# A nanobody against a Kitasatospora cupin domain protein

The target, a cupin domain-containing protein from Kitasatospora: MNEATKAQYLDGEVMPSGMVVEEVAGGPGTPLAGWPFEASRFTVPPGATSELDRHRVSEVWMVRAGTGTVRSEDRSIELAAGDCVYFPSFVPHQVTNSGDGPLEVFSLWWSGEER

The starting nanobody, numbered sequentially along its chain: QVQLQESGGGSVQAGGSLRLSCVASGSTFNIDLMDWYRQAPGKQRELVAGISSDGIIYYGDFVKGRFTISRDNAKNTVYLQMDSLKPEDTAVYYCAAIDRTRPRFPPIYWGHGTQVTVSS

In silico complex, binder last:
Amino acid sequence: MNEATKAQYLDGEVMPSGMVVEEVAGGPGTPLAGWPFEASRFTVPPGATSELDRHRVSEVWMVRAGTGTVRSEDRSIELAAGDCVYFPSFVPHQVTNSGDGPLEVFSLWWSGEER
Amino acid sequence: QVQLQESGGGSVQAGGSLRLSCVASGSTFNIDLMDWYRQAPGKQRELVAGISSDGIIYYGDFVKGRFTISRDNAKNTVYLQMDSLKPEDTAVYYCAAIDRTRPRFPPIYWGHGTQVTVSS
Repeated sequence: MNEATKAQYLDGEVMPSGMVVEEVAGGPGTPLAGWPFEASRFTVPPGATSELDRHRVSEVWMVRAGTGTVRSEDRSIELAAGDCVYFPSFVPHQVTNSGDGPLEVFSLWWSGEER
Repeated sequence: QVQLQESGGGSVQAGGSLRLSCVASGSTFNIDLMDWYRQAPGKQRELVAGISSDGIIYYGDFVKGRFTISRDNAKNTVYLQMDSLKPEDTAVYYCAAIDRTRPRFPPIYWGHGTQVTVSS
């Protein structure tokens, strides 16, 4: 990365749950090709539950706005604006927004750990 | 697309054993993770065990050494050996395959489930 660069989001993908996922535009030949992680933002509408997610990459969620309850196995984790939650590789997770407004999250993920 | 077929379910007395199998067919090249989930009536589906293509294994805490997952990559098959079964293990058991084509929210393919019933 040779200069400060404002990331651009790709058009959002609407998931069956109603959740909208916008990935950061990046990859070879872009100013962000050297990013050490990947990023997205997503929105869970009021009353919705996200798809179950379980994957090799490790992931952090940073809550921008709203609230939600994360279920991960037998754990429940309450999230509100300003909170951060870490999902190690392969840990299953799913969030329900029982609030009146959208749950808005920035997400970062990366693969490999021995670095 | 991936199709999953479970087998090996049935009824046993408490303390008994069952071995579940799940065979994946179709476009199996990209499958990374093969999992067993279970769902009892009125409960949410829960992860029982999983095994990645490179042998990384996970068990739910409730398993407590009673179940053993294994995988035969050449046959695209995952097995769940369930020993010391308890009535609480009564559920429909689902095989799931998770591919690596997306790093997050990857496609998850589900089997139709196989019933396990443990009588006291």

All structures and binding outcomes described here were computed, not measured.

## The contacts around target F90

The first step was I56->T in the binder's CDR2, where isoleucine rested against target F90. Predicted binding hardly changed. T56 held no steady contact, while binder S53 gained a hydrogen bond to target R56. The isoleucine's contact appeared dispensable or easily offset, and the starting design remained the parent sequence.

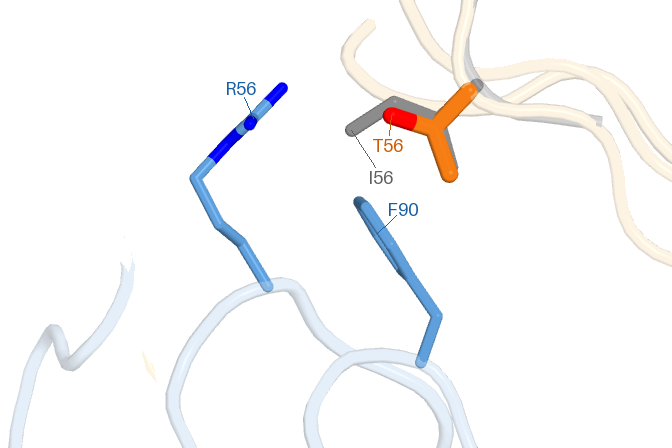
Binder I56->T near target R56 and F90, with the old side chain in gray, the new one in orange and target residues in blue. Here and below, any dashes link polar atoms that lie close in one sampled model; the text goes by what most predictions agree on, which may be fewer bonds.

In CDR1, L33->I replaced a leucine lying against target R54 and F90. The prediction was again about level, and the swap was not kept. I33 retained F90 and exchanged R54 for target H55, suggesting that a hydrophobic side chain of equal size could serve here.

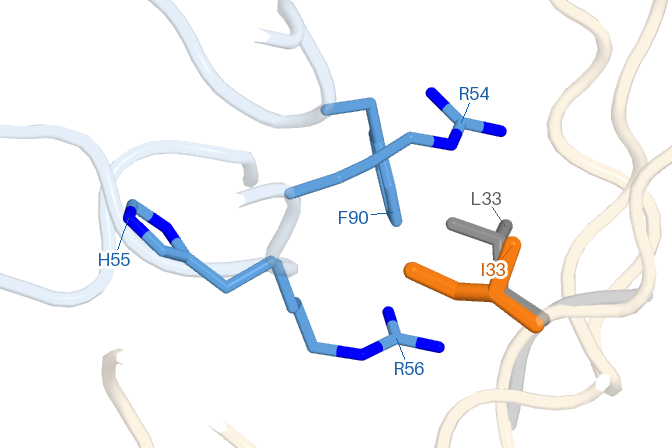
Binder L33->I beside target R54, H55, R56 and F90.

## The loops near target V57 and W109

Two CDR3 swaps came together, R102->Q and P103->S. The arginine had formed a salt bridge with target E13, and the proline had nestled against target V57 and W109. The pair brought a predicted loss and was dropped. Q102 made a backbone hydrogen bond to W109, but S103 only grazed the proline's former partners. The missing charge, the poorer packing or a more flexible loop could each have been responsible.

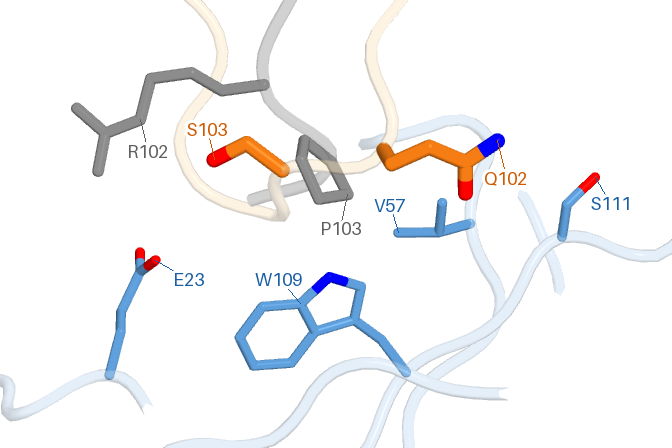
Binder R102->Q and P103->S near target E23, V57, W109 and S111, with the old binder superimposed on the new pose.

The next step combined D32->M, which removed a CDR1 salt bridge to target R56, with P103->V at the proline touching V57 and W109. This too was a predicted loss. M32 found no lasting partner, V103 reached only V57, and binder I98, F105 and P106 each shed a contact. With both a charge pair and a proline gone, the cost could not be assigned to either swap.

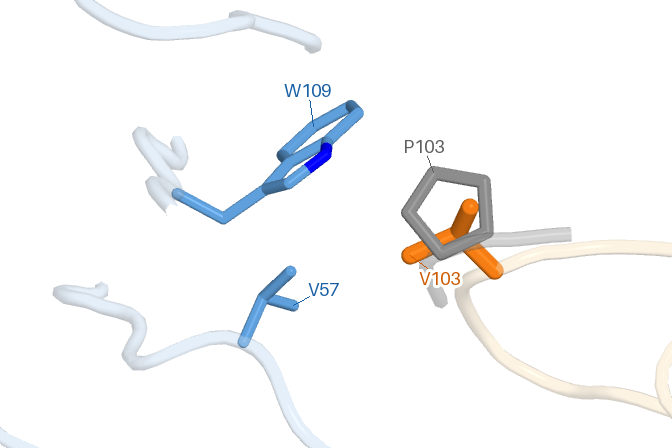
Binder P103->V beside target V57 and W109.

## CDR2, CDR3 and the surfaces they faced

I56->S revisited the binder isoleucine on target F90. It made no appreciable difference to the prediction, so the parent sequence stood. Serine had no steady contact, but binder D32 and Y58 now touched F90, and S53 again bonded to target R56. Neighbors seemed able to compensate for a small residue at this position.

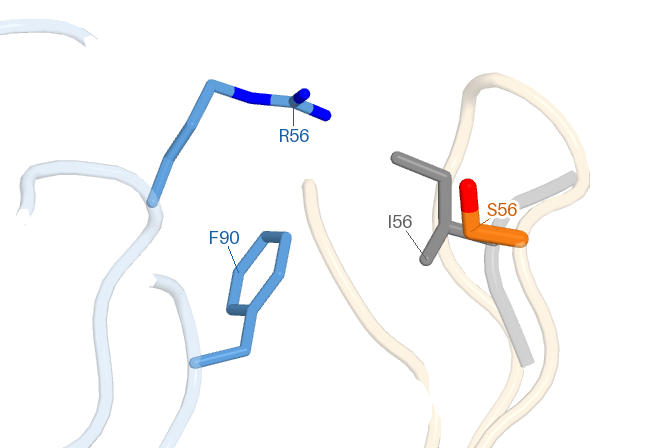
Binder I56->S near target R56 and F90.

Y58->R and F105->R were introduced together. In CDR2, Y58 had hydrogen-bonded to target E73. In CDR3, F105 had lain against target M15, M19, E51 and D53, with a backbone hydrogen bond to D53. A predicted gain followed, and this variant became the parent sequence.

R58 formed a salt bridge with E73 and leaned on target V91. R105 bridged target E13 and E23 and hydrogen-bonded to the backbone of V21, while binder R102 switched from E13 to E23. Both new arginines thus met acidic partners, a plausible source of the gain, although their separate shares were unknown.

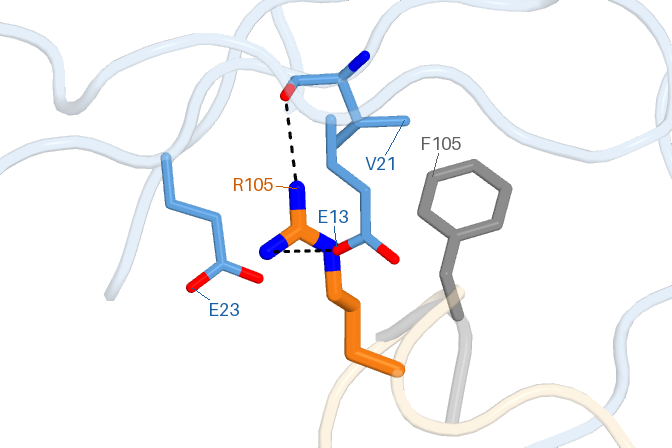
Binder F105->R among target E13, V21 and E23, with the old binder superimposed on the new pose.

S52->G removed a small CDR2 side chain that touched target F90. The result was a predicted loss, and serine stayed. G52 left F90 and merely brushed target R56. Although binder R58 picked up a contact with F90, it apparently could not make up for the missing side chain or for glycine's extra backbone freedom.

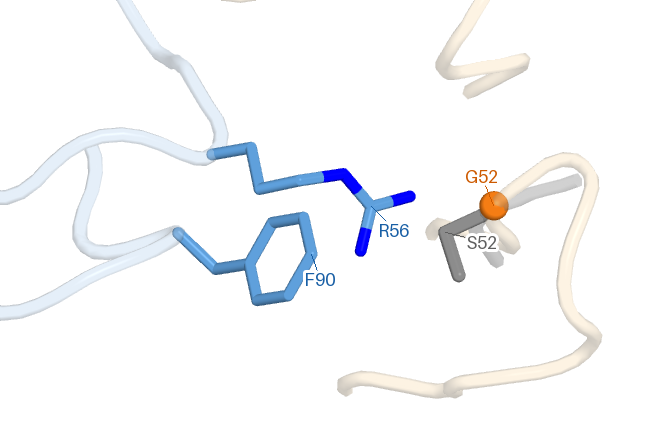
Binder S52->G near target R56 and F90.

In CDR3, T101->I changed a residue that had no steady contact with the target. The swap produced a predicted gain and joined the parent sequence. I101 packed against target R56, and its backbone hydrogen-bonded to the backbone of target R56 and V57. Threonine has the same backbone groups, so the larger nonpolar side chain probably helped by settling the loop where those bonds could form.

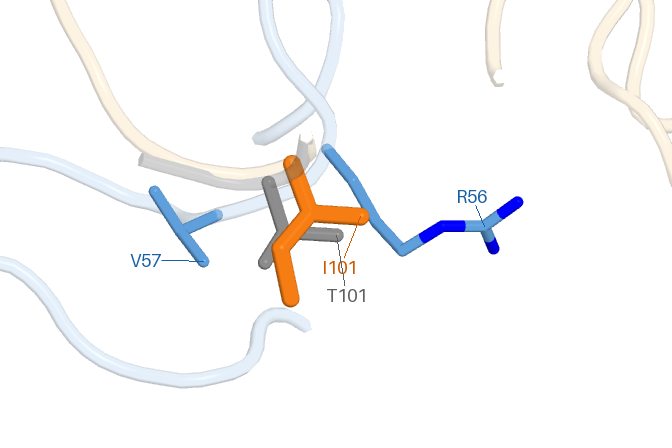
Binder T101->I beside target R56 and V57.

## Along the target's D53–H55 loop and the nearby glutamates

L33->V shortened the binder leucine, which in this parent sequence touched target R54, H55 and F90. The predicted loss was large, and leucine was retained. V33 kept only F90. Since isoleucine had been tolerated earlier, branching near the backbone was an unlikely explanation. More probably, valine was too short to span both the phenyl ring and the loop.

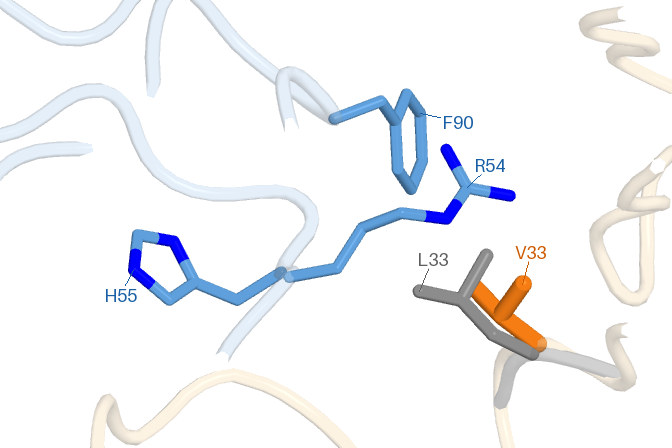
Binder L33->V beside target R54, H55 and F90.

I56->T was then paired with the reversion R105->F. I56 had touched target F90, while R105 had formed salt bridges with target E13 and E23 and lain against M15. Together the swaps gave a predicted loss and were discarded.

T56 still touched F90. F105 settled against target M15, M19, V21 and D53, but both of the arginine's salt bridges disappeared, as did the one from binder R102 to E23. Because I56->T alone had been neutral, position 105 was the likelier cause, though that earlier comparison used a different parent sequence.

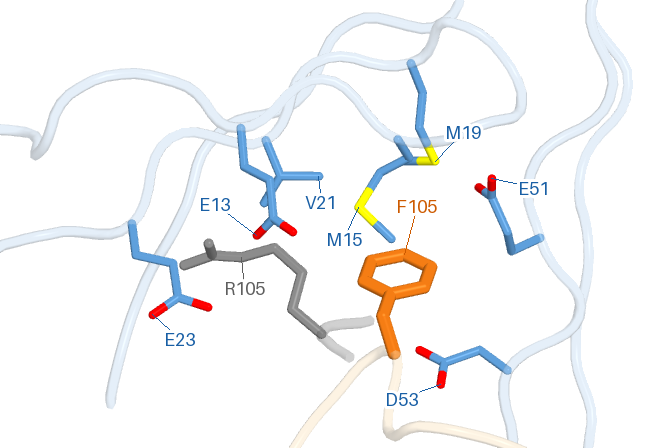
Binder R105->F among target E13, M15, M19, V21, E23, E51 and D53.

R100->D reversed the charge of a CDR3 residue that by now formed a salt bridge with target D53. The reversal came out as a predicted loss. D100 had no steady partner, and binder L33 lost touch with target H55. Although R100 had sat near the like-charged target R56 in the starting design, its pairing with D53 seemed to matter more here, and an aspartate could not supply it.

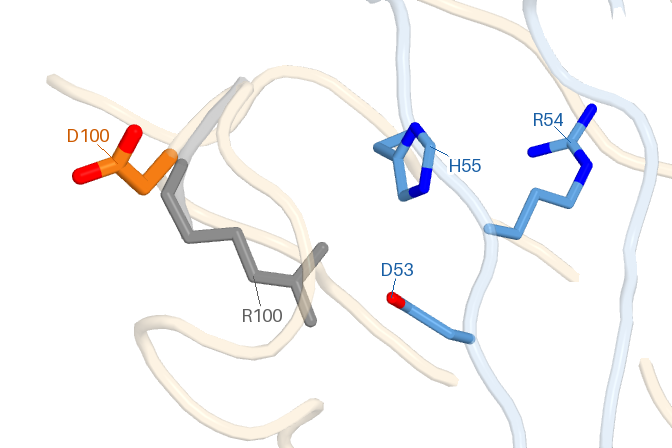
Binder R100->D near target D53, R54 and H55.

L33->R put a long, charged side chain in place of the binder leucine spanning target R54, H55 and F90. A large predicted loss resulted. The complex could not be modelled with confidence, so no new contacts could be read from it. Crowding and repulsion from target R54 were reasonable suspects at a site that had accepted only leucine and isoleucine.

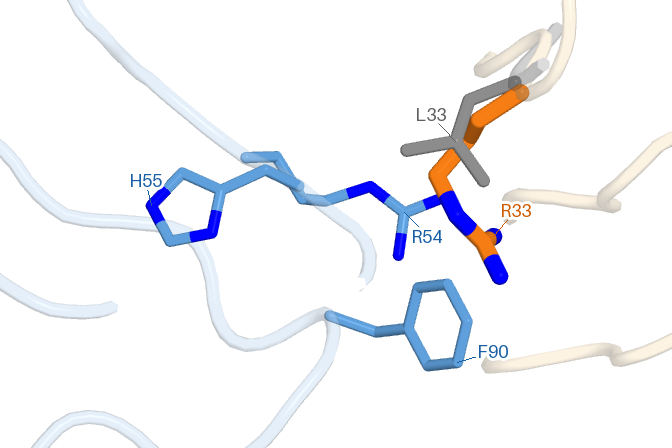
Binder L33->R near target R54, H55 and F90, with the variant superimposed on the earlier design's pose.

## The pocket around target E59

R104->H altered a well-connected CDR3 residue. The arginine lay against target M19 and F42, hydrogen-bonded to S40 and S107, formed a salt bridge with E59 and made a backbone hydrogen bond to D53. Histidine led to a predicted loss. It preserved the packing and the backbone bond and added target V21, but it lost both serines and offered E59 only a hydrogen bond. Being shorter and mostly uncharged, it probably could not satisfy all these polar groups at once.

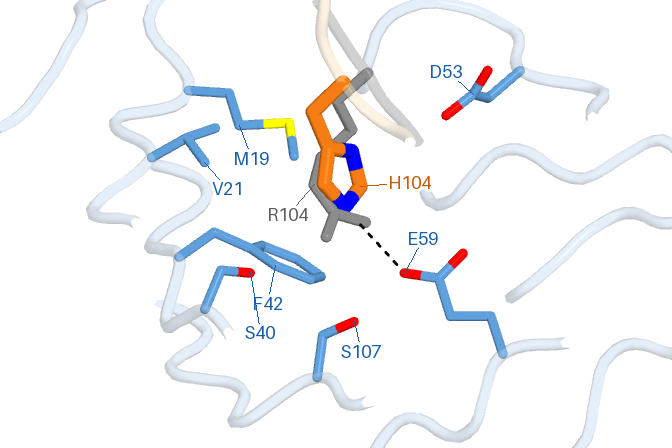
Binder R104->H among target M19, V21, S40, F42, D53, E59 and S107.

R104->Y placed a larger ring at the same site, again replacing the arginine's links to target E59, S40 and S107. Another predicted loss left R104 in the parent sequence. Y104 packed against target M19, V21 and F42 and hydrogen-bonded to E59 and W61, but the salt bridge, the serine bonds and the backbone bond to D53 were gone. Both rings found nonpolar contacts, so the pocket seemed to favor arginine for its charge and its several hydrogen-bond donors.

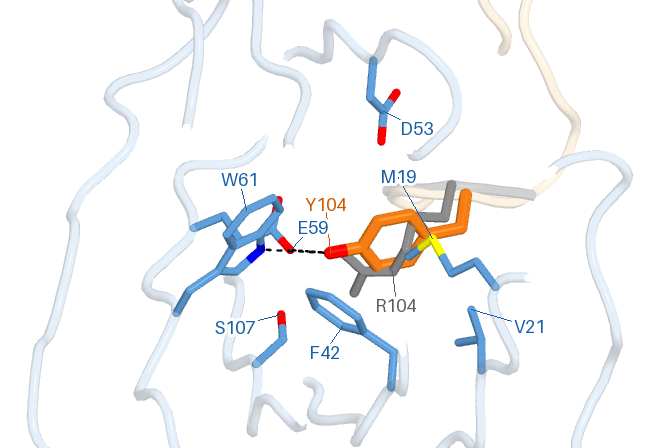
Binder R104->Y among target M19, V21, F42, D53, E59, W61 and S107.

## CDR1 and CDR2 at target R56 and F90

D32->Q neutralized the binder aspartate that formed a salt bridge with target R56. It caused a large predicted loss and was not adopted. Q32 still hydrogen-bonded to R56 and touched F90, but binder L33, L47 and I56 each lost a contact, and binder R58 came near the like-charged target R54. The short, charged aspartate may have held this side of the interface in position, which would also fit the earlier loss involving D32->M.

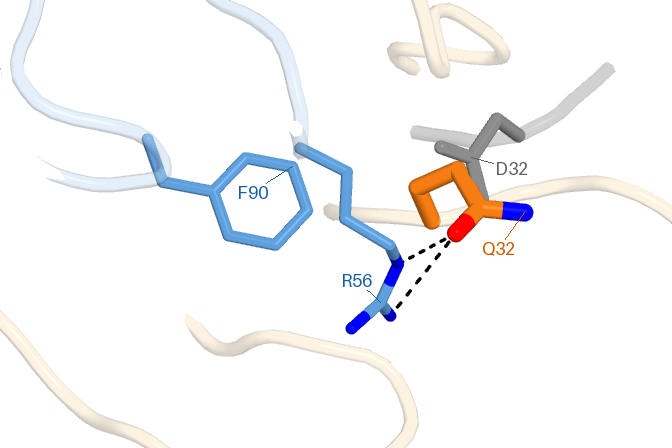
Binder D32->Q beside target R56 and F90.

S52->N and I56->N replaced two CDR2 residues that both touched target F90. For this pair the predicted loss was large, and the parent sequence was unchanged. N52 stayed against F90, N56 had no steady contact, and binder L33 slipped off target H55. Position 56 had tolerated losing its contact before, which cast some suspicion on the bulkier residue at 52. Neither asparagine was tested alone, however, and the contacts did not explain the size of the loss.

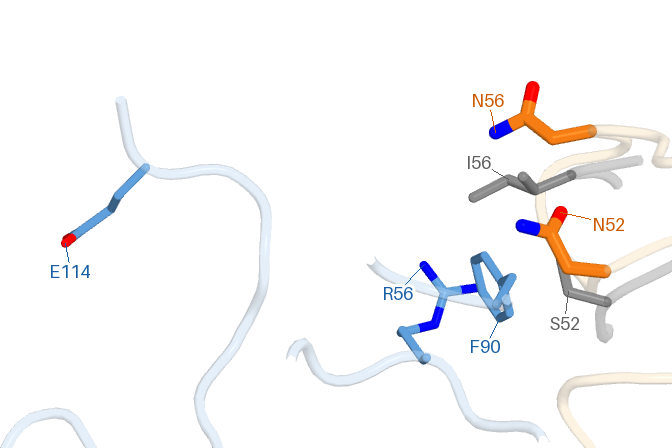
Binder S52->N and I56->N near target R56, F90 and E114.

## What the target favored

The best design carried Y58->R, T101->I and F105->R, and showed a large predicted gain over the start, with a confidently modelled interface.

Its sequence: QVQLQESGGGSVQAGGSLRLSCVASGSTFNIDLMDWYRQAPGKQRELVAGISSDGIIRYGDFVKGRFTISRDNAKNTVYLQMDSLKPEDTAVYYCAAIDRIRPRRPPIYWGHGTQVTVSS

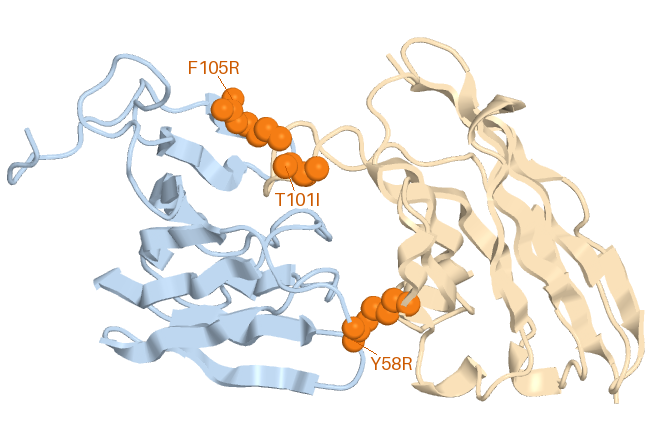
The whole final complex, with the target in pale blue, the binder in pale orange and side chains that differ from the start as orange spheres.

The predictions favored a binder whose charges complemented each patch of the target. In CDR3, that meant R104 in the pocket formed by target E59, S40 and S107, R100 opposite target D53, and R105 between target E13 and E23. Binder R58 against target E73 and R102 against E23 fitted the same pattern, although neither was tested alone. The target's basic residues took acidic partners: binder D32 and the untested D54 at R56, and the untested D35 at R54.

Close packing completed the modelled interface. The predictions favored leucine or a similarly sized hydrophobic residue at binder position 33, serine at 52 against target F90, and isoleucine at 101 along target R56 and V57. Binder P103 packed against target V57 and W109, though it was only replaced alongside other swaps. Position 56 was more forgiving, accepting serine or threonine in the starting design.

The changes to avoid, according to the predictions, were shortening binder L33 or giving it a positive charge, neutralizing D32, reversing the charge of R100, reducing S52 to glycine, placing asparagines at both 52 and 56, and trading R104, and probably R105, for an aromatic ring.